The starting design is a 117-residue nanobody that sits against a partly helical, partly looped surface of an ANTAR domain-containing protein from an unclassified Nocardioides.

Nanobody sequence: QVQLQESGGGLVQPGGSLRLSCAASGSDVSKKFMGWYRQAPGKQREPVAISFSSDFTNYAEPVKGRFTISRDNAQNKVYLQMNSLKPEDTAVYYCWLDQDYNFERSWGQGTQVTVSS

Target sequence: MTTQQRSTTVAPGGSAAVLADLAHAQQRIAQLTEALDTRGVIGRAQGIIMERYEVDEGQALEVLKRVSSQSDIPLRDIAAHLVETRRLPK

In silico complex, binder last:
């Protein structure tokens, strides 16, 4: 144990930097999880539209986007409504 | 109850034109999805054209550029203008409408279109 130097205080930015990185990673995970859930609901709604109207998935997405824009309701909420009720909003 | 009545079918020579009409009663067409299917002898019913709104339409590949779907919301009607008709277009043409509250389509009785020289 010759020249080892021990800091008696937390090095500037050491523990705080790790905690900030952890908080950022946790927020990133939450954001990605929300995005995946939204894609899932939209994908299910696309499937309903594709089956109903015999259109492809791009056309089905365009139907949902157009309904969302015209109703001023977010796309996720249009999709969730369709999946739950099997109807598009008036 | 929603009722749909097609008209305008008939016999026409190749290269000719017809305009089909679909009158709706019991439902306001202005915010409904509407369209046309056709069924040739011995074949399954197939889509022809869909109107999701006055400015948002979809056409089956065999009819693109030749057929045009349109609406008259004031008269509660939808139309199919069929140009450059071919023998392959021979079929019974059905109008349909989707109700807001269920997935079951309302169908018309069909109108015969025959393209023959």
């Amino acid at each position: 144990m010759t020249t080892q130097q021990r800091s008696t205080t937390v090095a500037p930015g050491g523990s705080a930097a790790v905690l900030a990185d952890l908080a950022h990673a946790q927020q990133r995970i939450a954001q990605l999880t929300e995005a995946l859930d939204t894609r899932g609901v939209i994908g299910r709604a696309q499937g309903i539209i594709m089956e109903r109207y015999e259109v492809d998935e791009g056309q089905a997405l365009e139907v949902l986007k157009r309904v969302s824009s015209q109703s001023d309701i977010p796309l996720r909420d249009i999709a969730a409504h369709l999946v739950e009720t099997r109807r598009l909003p008036k | 109850q929603v009722q749909l009545q097609e008209s305008g079918g008939g016999l026409v020579q190749p290269g000719g034109s017809l305009r089909l009409s679909c009158a709706a009663s019991g439902s306001d067409v202005s915010k409904k999805f509407m369209g046309w299917y056709r069924q040739a002898p011995g074949k399954q019913r197939e889509p022809v054209a869909i109107s999701f709104s006055s400015d948002f339409t979809n056409y089956a590949e065999p009819v693109k550029g030749r057929f045009t779907i349109s609406r008259d919301n004031a008269q509660n009607k939808v139309y199919l203008q069929m140009n450059s008709l071919k023998p392959e277009d021979t079929a019974v043409y059905y109008c349909w409408l989707d109700q807001d509250y269920n997935f079951e389509r309302s169908w018309g009785q069909g109108t015969q279109v025959t393209v023959s020289s």

Every structure and binding effect described here is computed, not measured. Numbering is sequential along each chain and follows no antibody scheme.

The binder's Phe33, Ile50, Phe52, Trp96 and Asp98 gather around target Tyr53. In the binder's CDR2 loop, Phe56 lies against a target helix and Asp55 forms a salt bridge with target Arg66. CDR3 reaches target Arg52 and the target's C-terminal loop, while the framework meets target Glu54.

## Design 1

What do F52R and N102T do to the starting design?

Result: They are predicted to impair binding, so the start remains the baseline. Binder Phe52 normally touches target Tyr53, Val55 and Val63, while binder Asn102 makes little contact. A charge may suit that largely nonpolar patch poorly, but the mutant cannot be placed reliably and neither mutation is tested alone.

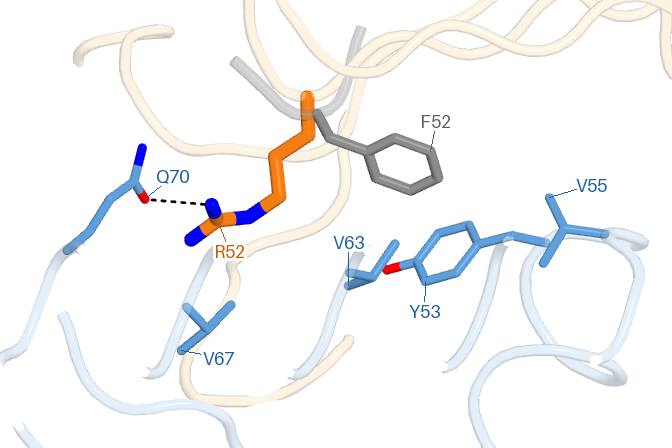
F52R near target Tyr53, Val55 and Val63, with the old side chain gray, the new one orange and target residues blue. In every panel, a dashed line is a polar contact in that particular model; only those that persist from model to model count as bonds in the text.

## Design 2

How do D100E and Y101F fare together?

Result: The design scores level with the baseline, and neither mutation is kept. Binder position 100 trades target Lys90 for Arg87, while binder Phe101 meets target Lys90 as the tyrosine does. Both mutations largely preserve the chemistry, which may be why little changes.

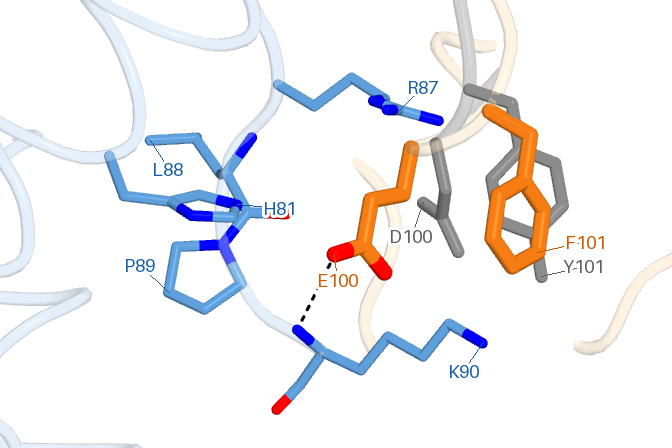
D100E and Y101F beside target Arg87, Leu88 and Lys90.

## Design 3

What happens with D100Q?

Result: The modelled interaction gets stronger, and this design becomes the baseline. Binder Asp100 rests against target Lys90, whereas Gln100 lies against target Leu88 and shares a backbone-to-backbone hydrogen bond with it. The similarly sized glutamate makes no such bond in Design 2, so a neutral side chain may let the loop settle differently.

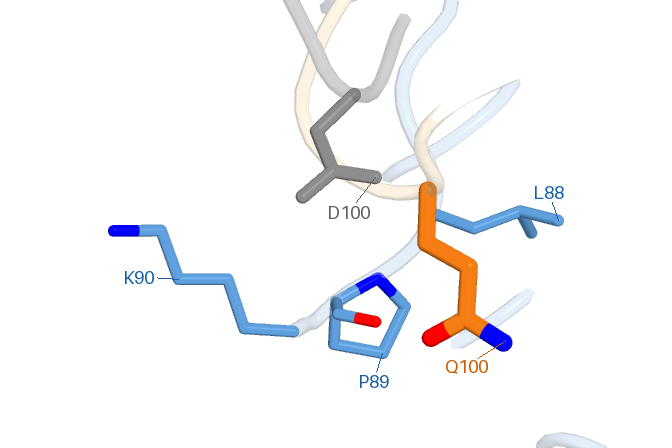
D100Q with target Leu88, Pro89 and Lys90.

## Design 4

What is the effect of D98I with F103Q?

Result: The pair is expected to hurt badly and is dropped. In the baseline, binder Asp98 forms a salt bridge with target Arg52 and a hydrogen bond with target Tyr53, and binder Phe103 lies along target Thr85 to Arg87. Isoleucine's side chain can make neither polar bond, a plausible cause, although the mutant has no dependable pose to inspect.

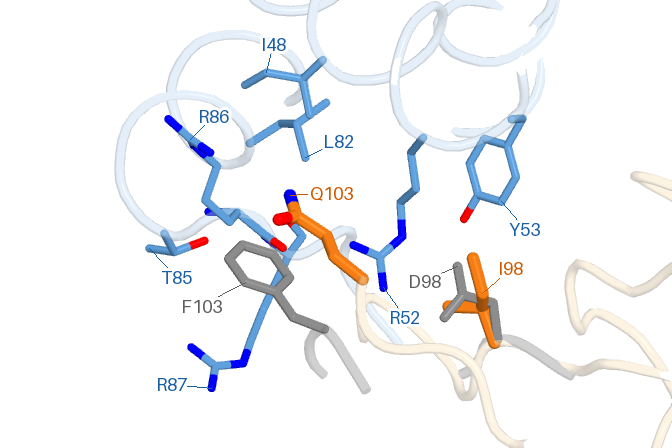
D98I and F103Q laid onto the earlier design's pose, near target Arg52, Tyr53 and Arg86.

## Design 5

What does F103S do on its own?

Result: Predicted binding is about unchanged, and the baseline stays. Binder Ser103 only grazes target Arg52 and Arg86. Target Arg52 loses its salt bridge to binder Asp98 but also escapes the like charge of binder Arg105, which now touches target Tyr53. The ring at 103 appears dispensable, making D98I the likelier culprit in Design 4.

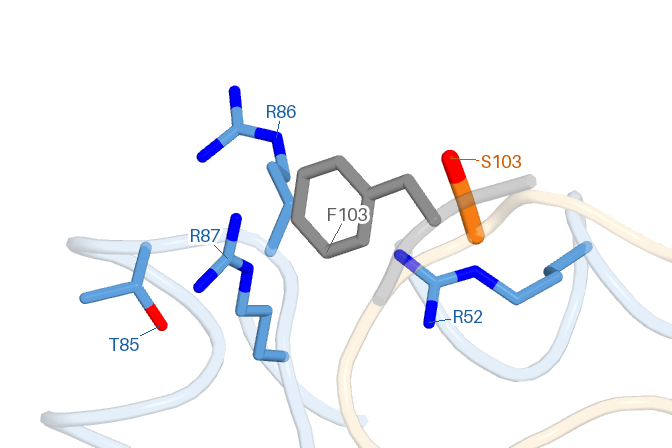
F103S beside target Arg52, Thr85, Arg86 and Arg87.

## Design 6

How does the complex respond to Y101F and R105K?

Result: It is predicted to be destabilized, so both mutations are discarded. Binder Lys105 keeps the arginine's hydrogen bond to the target Arg52 backbone. Binder Phe101, however, leaves target Arg87 and Lys90 for a patch including Ile48, Ile49 and Leu82, and binder Gln100 loses hold of target Leu88. That rearrangement may cost more than the new packing repays.

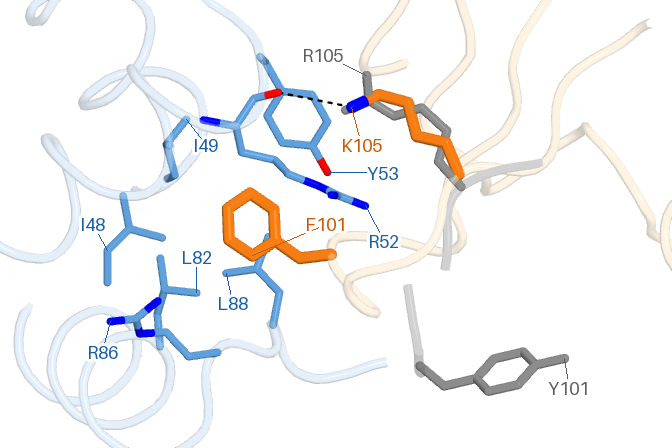
Y101F and R105K near target Ile48, Arg52 and Leu88, with the old binder laid onto the new pose.

## Design 7

What comes of F52I combined with F56D?

Result: The design scores far below the baseline and is set aside. The binder's two phenylalanines cover target Tyr53, Val55, Glu62, Val63 and Arg66. Removing both rings probably strips away packing and may put an acid beside target Glu62, but the mutant's placement is too uncertain to confirm this.

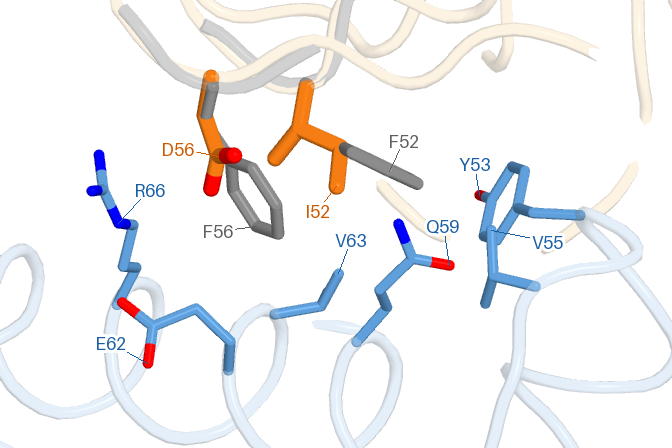
F52I and F56D laid onto the earlier design's pose, by target Tyr53, Glu62 and Val63.

## Design 8

What about S53D together with F56L?

Result: These mutations are predicted to improve binding, and both enter the baseline. Binder Ser53 hardly reaches target Arg66, but Asp53 forms a salt bridge with it and a hydrogen bond with target Gln70. Binder Leu56 retains the ring's contacts with target Glu62, Val63 and Arg66. The new polar bonds are a plausible explanation, though the two mutations are not separated.

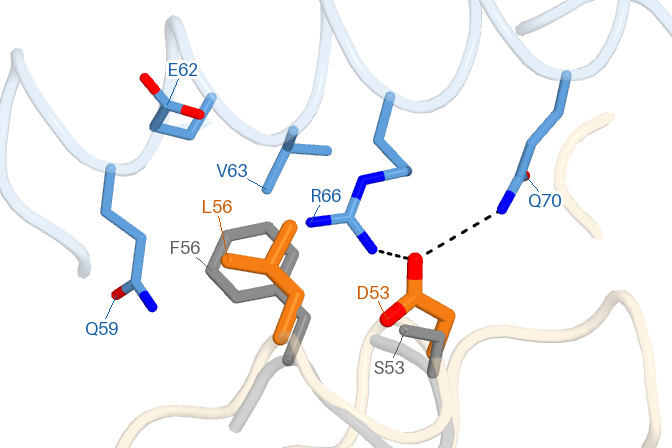
S53D and F56L with target Glu62, Val63, Arg66 and Gln70.

## Design 9

What follows from F52Y and Y101W?

Result: The modelled interaction gets much weaker, and the baseline holds. Binder Tyr52 keeps target Val63 and reaches Arg66, but gives up target Tyr53, Val55 and Gln59. Binder Trp101 moves from the target's C-terminal loop to Val67, and binder Gln100 loses its backbone bond to target Leu88. Either bulkier side chain could be responsible.

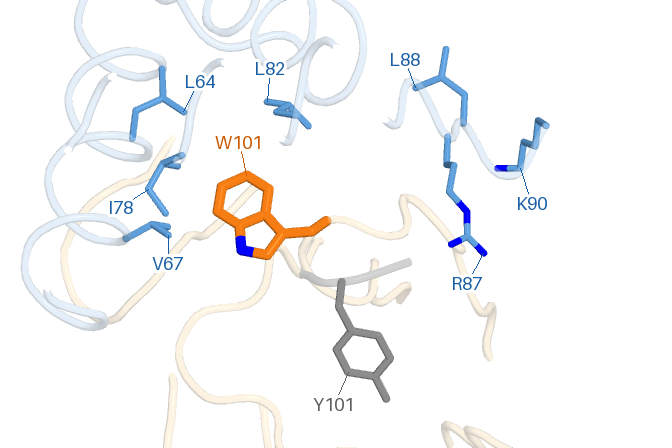
Y101W among target Val67, Arg87, Leu88 and Lys90.

## Design 10

How does a design with Y101A and F103N compare?

Result: It scores above the baseline and replaces it. Binder Ala101 still touches target Lys90, without the backbone bond to target Arg87, and binder Asn103 hydrogen-bonds to target Arg52. As with F103S, binder Asp98 loses its salt bridge, while binder Arg105 gains target Tyr53 and avoids the charge of target Arg52. Since F103S makes little difference, the gain may come from the asparagine's bond, the alanine, or both.

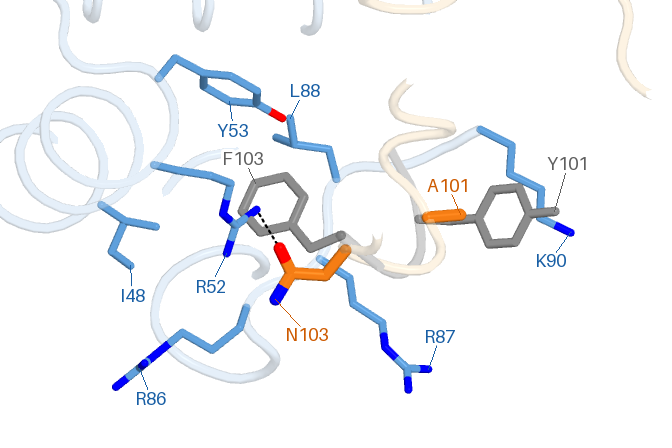
Y101A and F103N near target Arg52, Arg87 and Lys90.

## Design 11

What does T57L do?

Result: It is expected neither to help nor to hurt, and it is not kept. Both side chains only brush target Gln59, so the position probably contributes little. Binder Asn103 loses its hydrogen bond to target Arg52 at no evident cost, which cautions against crediting that bond too heavily.

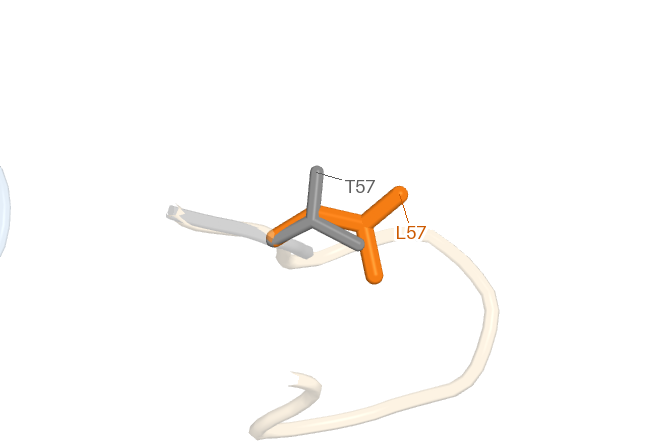
T57L, with no target residue close enough to be drawn.

## Design 12

What happens when D55Y accompanies T57R?

Result: The pair is predicted to destabilize the complex greatly and is dropped. Binder Tyr55 touches target Gln59, Glu62 and Arg66 but cannot reproduce the aspartate's salt bridge, and binder Arg57 finds no steady partner. Binder Phe52 also slips off target Tyr53 and Val55. Making CDR2 more positive may be unfavorable near target Arg66.

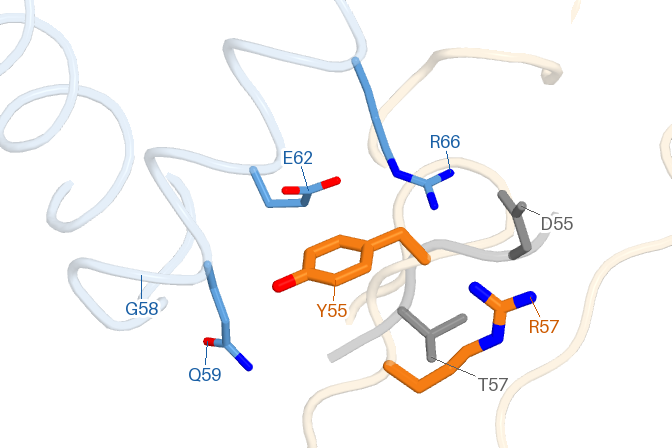
D55Y and T57R beside target Gln59, Glu62 and Arg66.

## Design 13

Where do I50M and R105V leave the design?

Result: It scores far below the baseline, which stands. Binder Met50 contacts target Tyr53 as isoleucine does, but binder Val105 loses both that ring and the hydrogen bond to the target Arg52 backbone. Binder Asn58 also loses its bond to target Gln59. Valine may be too short to anchor position 105, although a cost from methionine cannot be excluded.

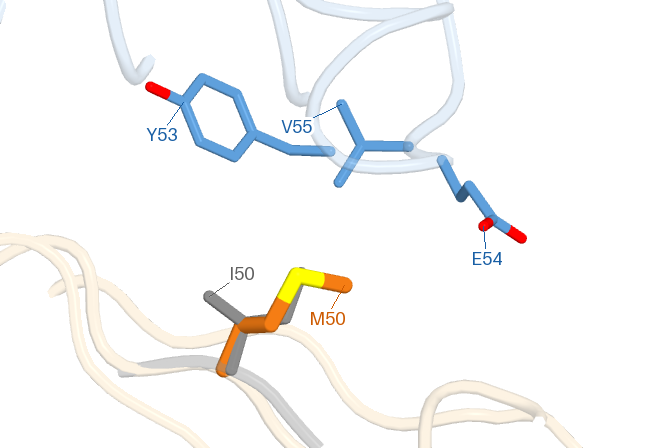
I50M with target Tyr53, Glu54 and Val55.

## Design 14

How does F52Y behave alongside A101M?

Result: Together they are expected to hurt severely, and neither is kept. Binder Met101 leaves target Lys90 for Leu88 and gains a backbone hydrogen bond to target Arg52. Binder Tyr52 again abandons target Tyr53, Val55 and Gln59, echoing Design 9 and casting suspicion on the shared mutation.

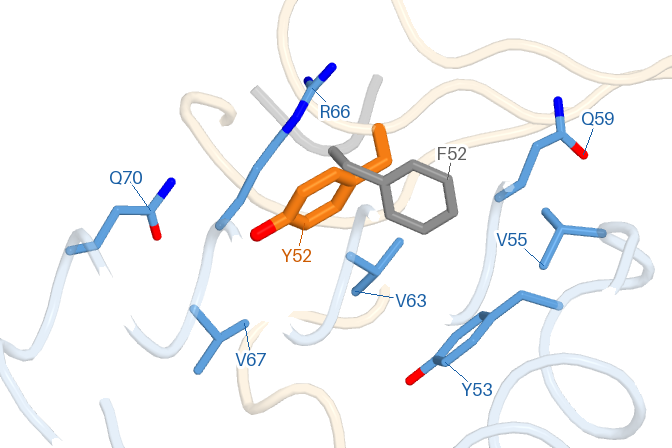
F52Y among target Tyr53, Val55, Val63 and Arg66.

## Design 15

What does F52I do alone?

Result: It is predicted to impair binding sharply, so phenylalanine stays. Of the ring's four target partners, binder Ile52 keeps only Val63. Binder Phe33 also loses target Leu88, and binder Asp53 its bond to target Gln70. Being nonpolar seems insufficient without the reach of a flat ring, which could also account for Design 7.

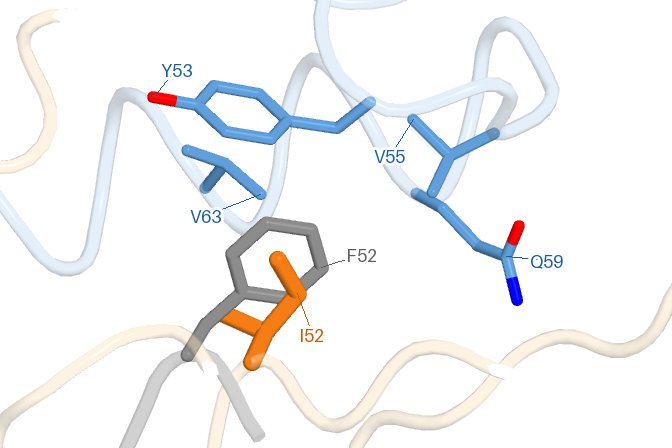
F52I with target Tyr53, Val55, Gln59 and Val63.

## Design 16

And F52Y by itself?

Result: The modelled interaction gets far weaker, leaving the baseline in place. Binder Tyr52 once more touches only target Val63 and Arg66, and binder Leu56 loses target Val63. The added hydroxyl probably does not fit where the phenyl ring sits, so this mutation may be enough to explain Designs 9 and 14.

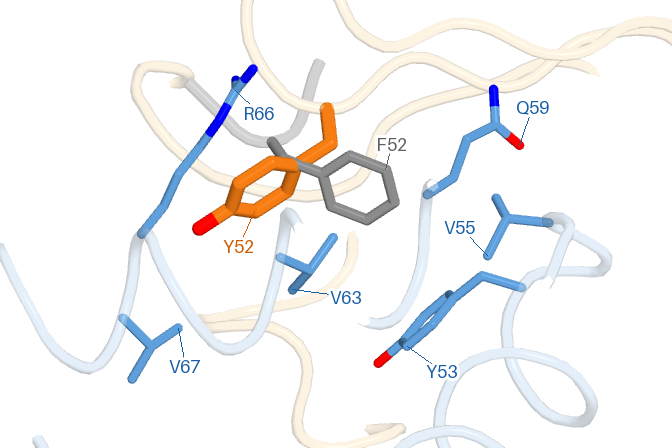
F52Y near target Tyr53, Val55, Gln59, Val63 and Arg66.

## The best design

Design 10 is the best overall, carrying S53D, F56L, D100Q, Y101A and F103N. It scores far above the start, and its interface is predicted with moderate confidence.

Its sequence: QVQLQESGGGLVQPGGSLRLSCAASGSDVSKKFMGWYRQAPGKQREPVAISFDSDLTNYAEPVKGRFTISRDNAQNKVYLQMNSLKPEDTAVYYCWLDQQANNERSWGQGTQVTVSS

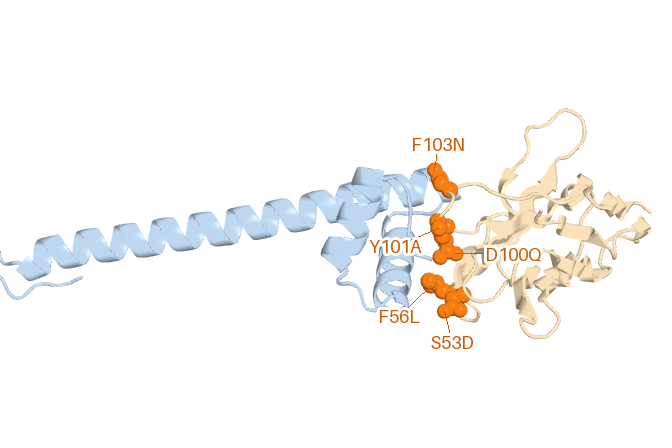
The whole final complex, with the target pale blue, the binder pale orange and side chains that differ from the start as orange spheres.

## What does this target want from a binder?

The predictions favor a nonpolar cluster of binder Phe33, Ile50, Phe52 and Trp96 around target Tyr53. Phe52 is the clearest requirement, since either isoleucine or tyrosine there is enough to cause a large predicted loss. Phe33 and Trp96 are never varied, so their role rests on contacts alone.

Facing target Arg66, the favored design has aspartates at binder positions 53 and 55, with leucine sufficient at 56. In CDR3 it keeps Asp98 bonded to target Tyr53 and Arg105 bonded to the target Arg52 backbone. It also places a neutral Gln100 against target Leu88 and pairs a small side chain at binder position 101 with a polar one at 103.

The predictions argue against replacing binder Phe52. Less directly, because the evidence comes from paired mutations, they also discourage removing the binder's acids at 55 or 98, adding an acid at 56, enlarging 101 to tryptophan, or shortening 105 to valine.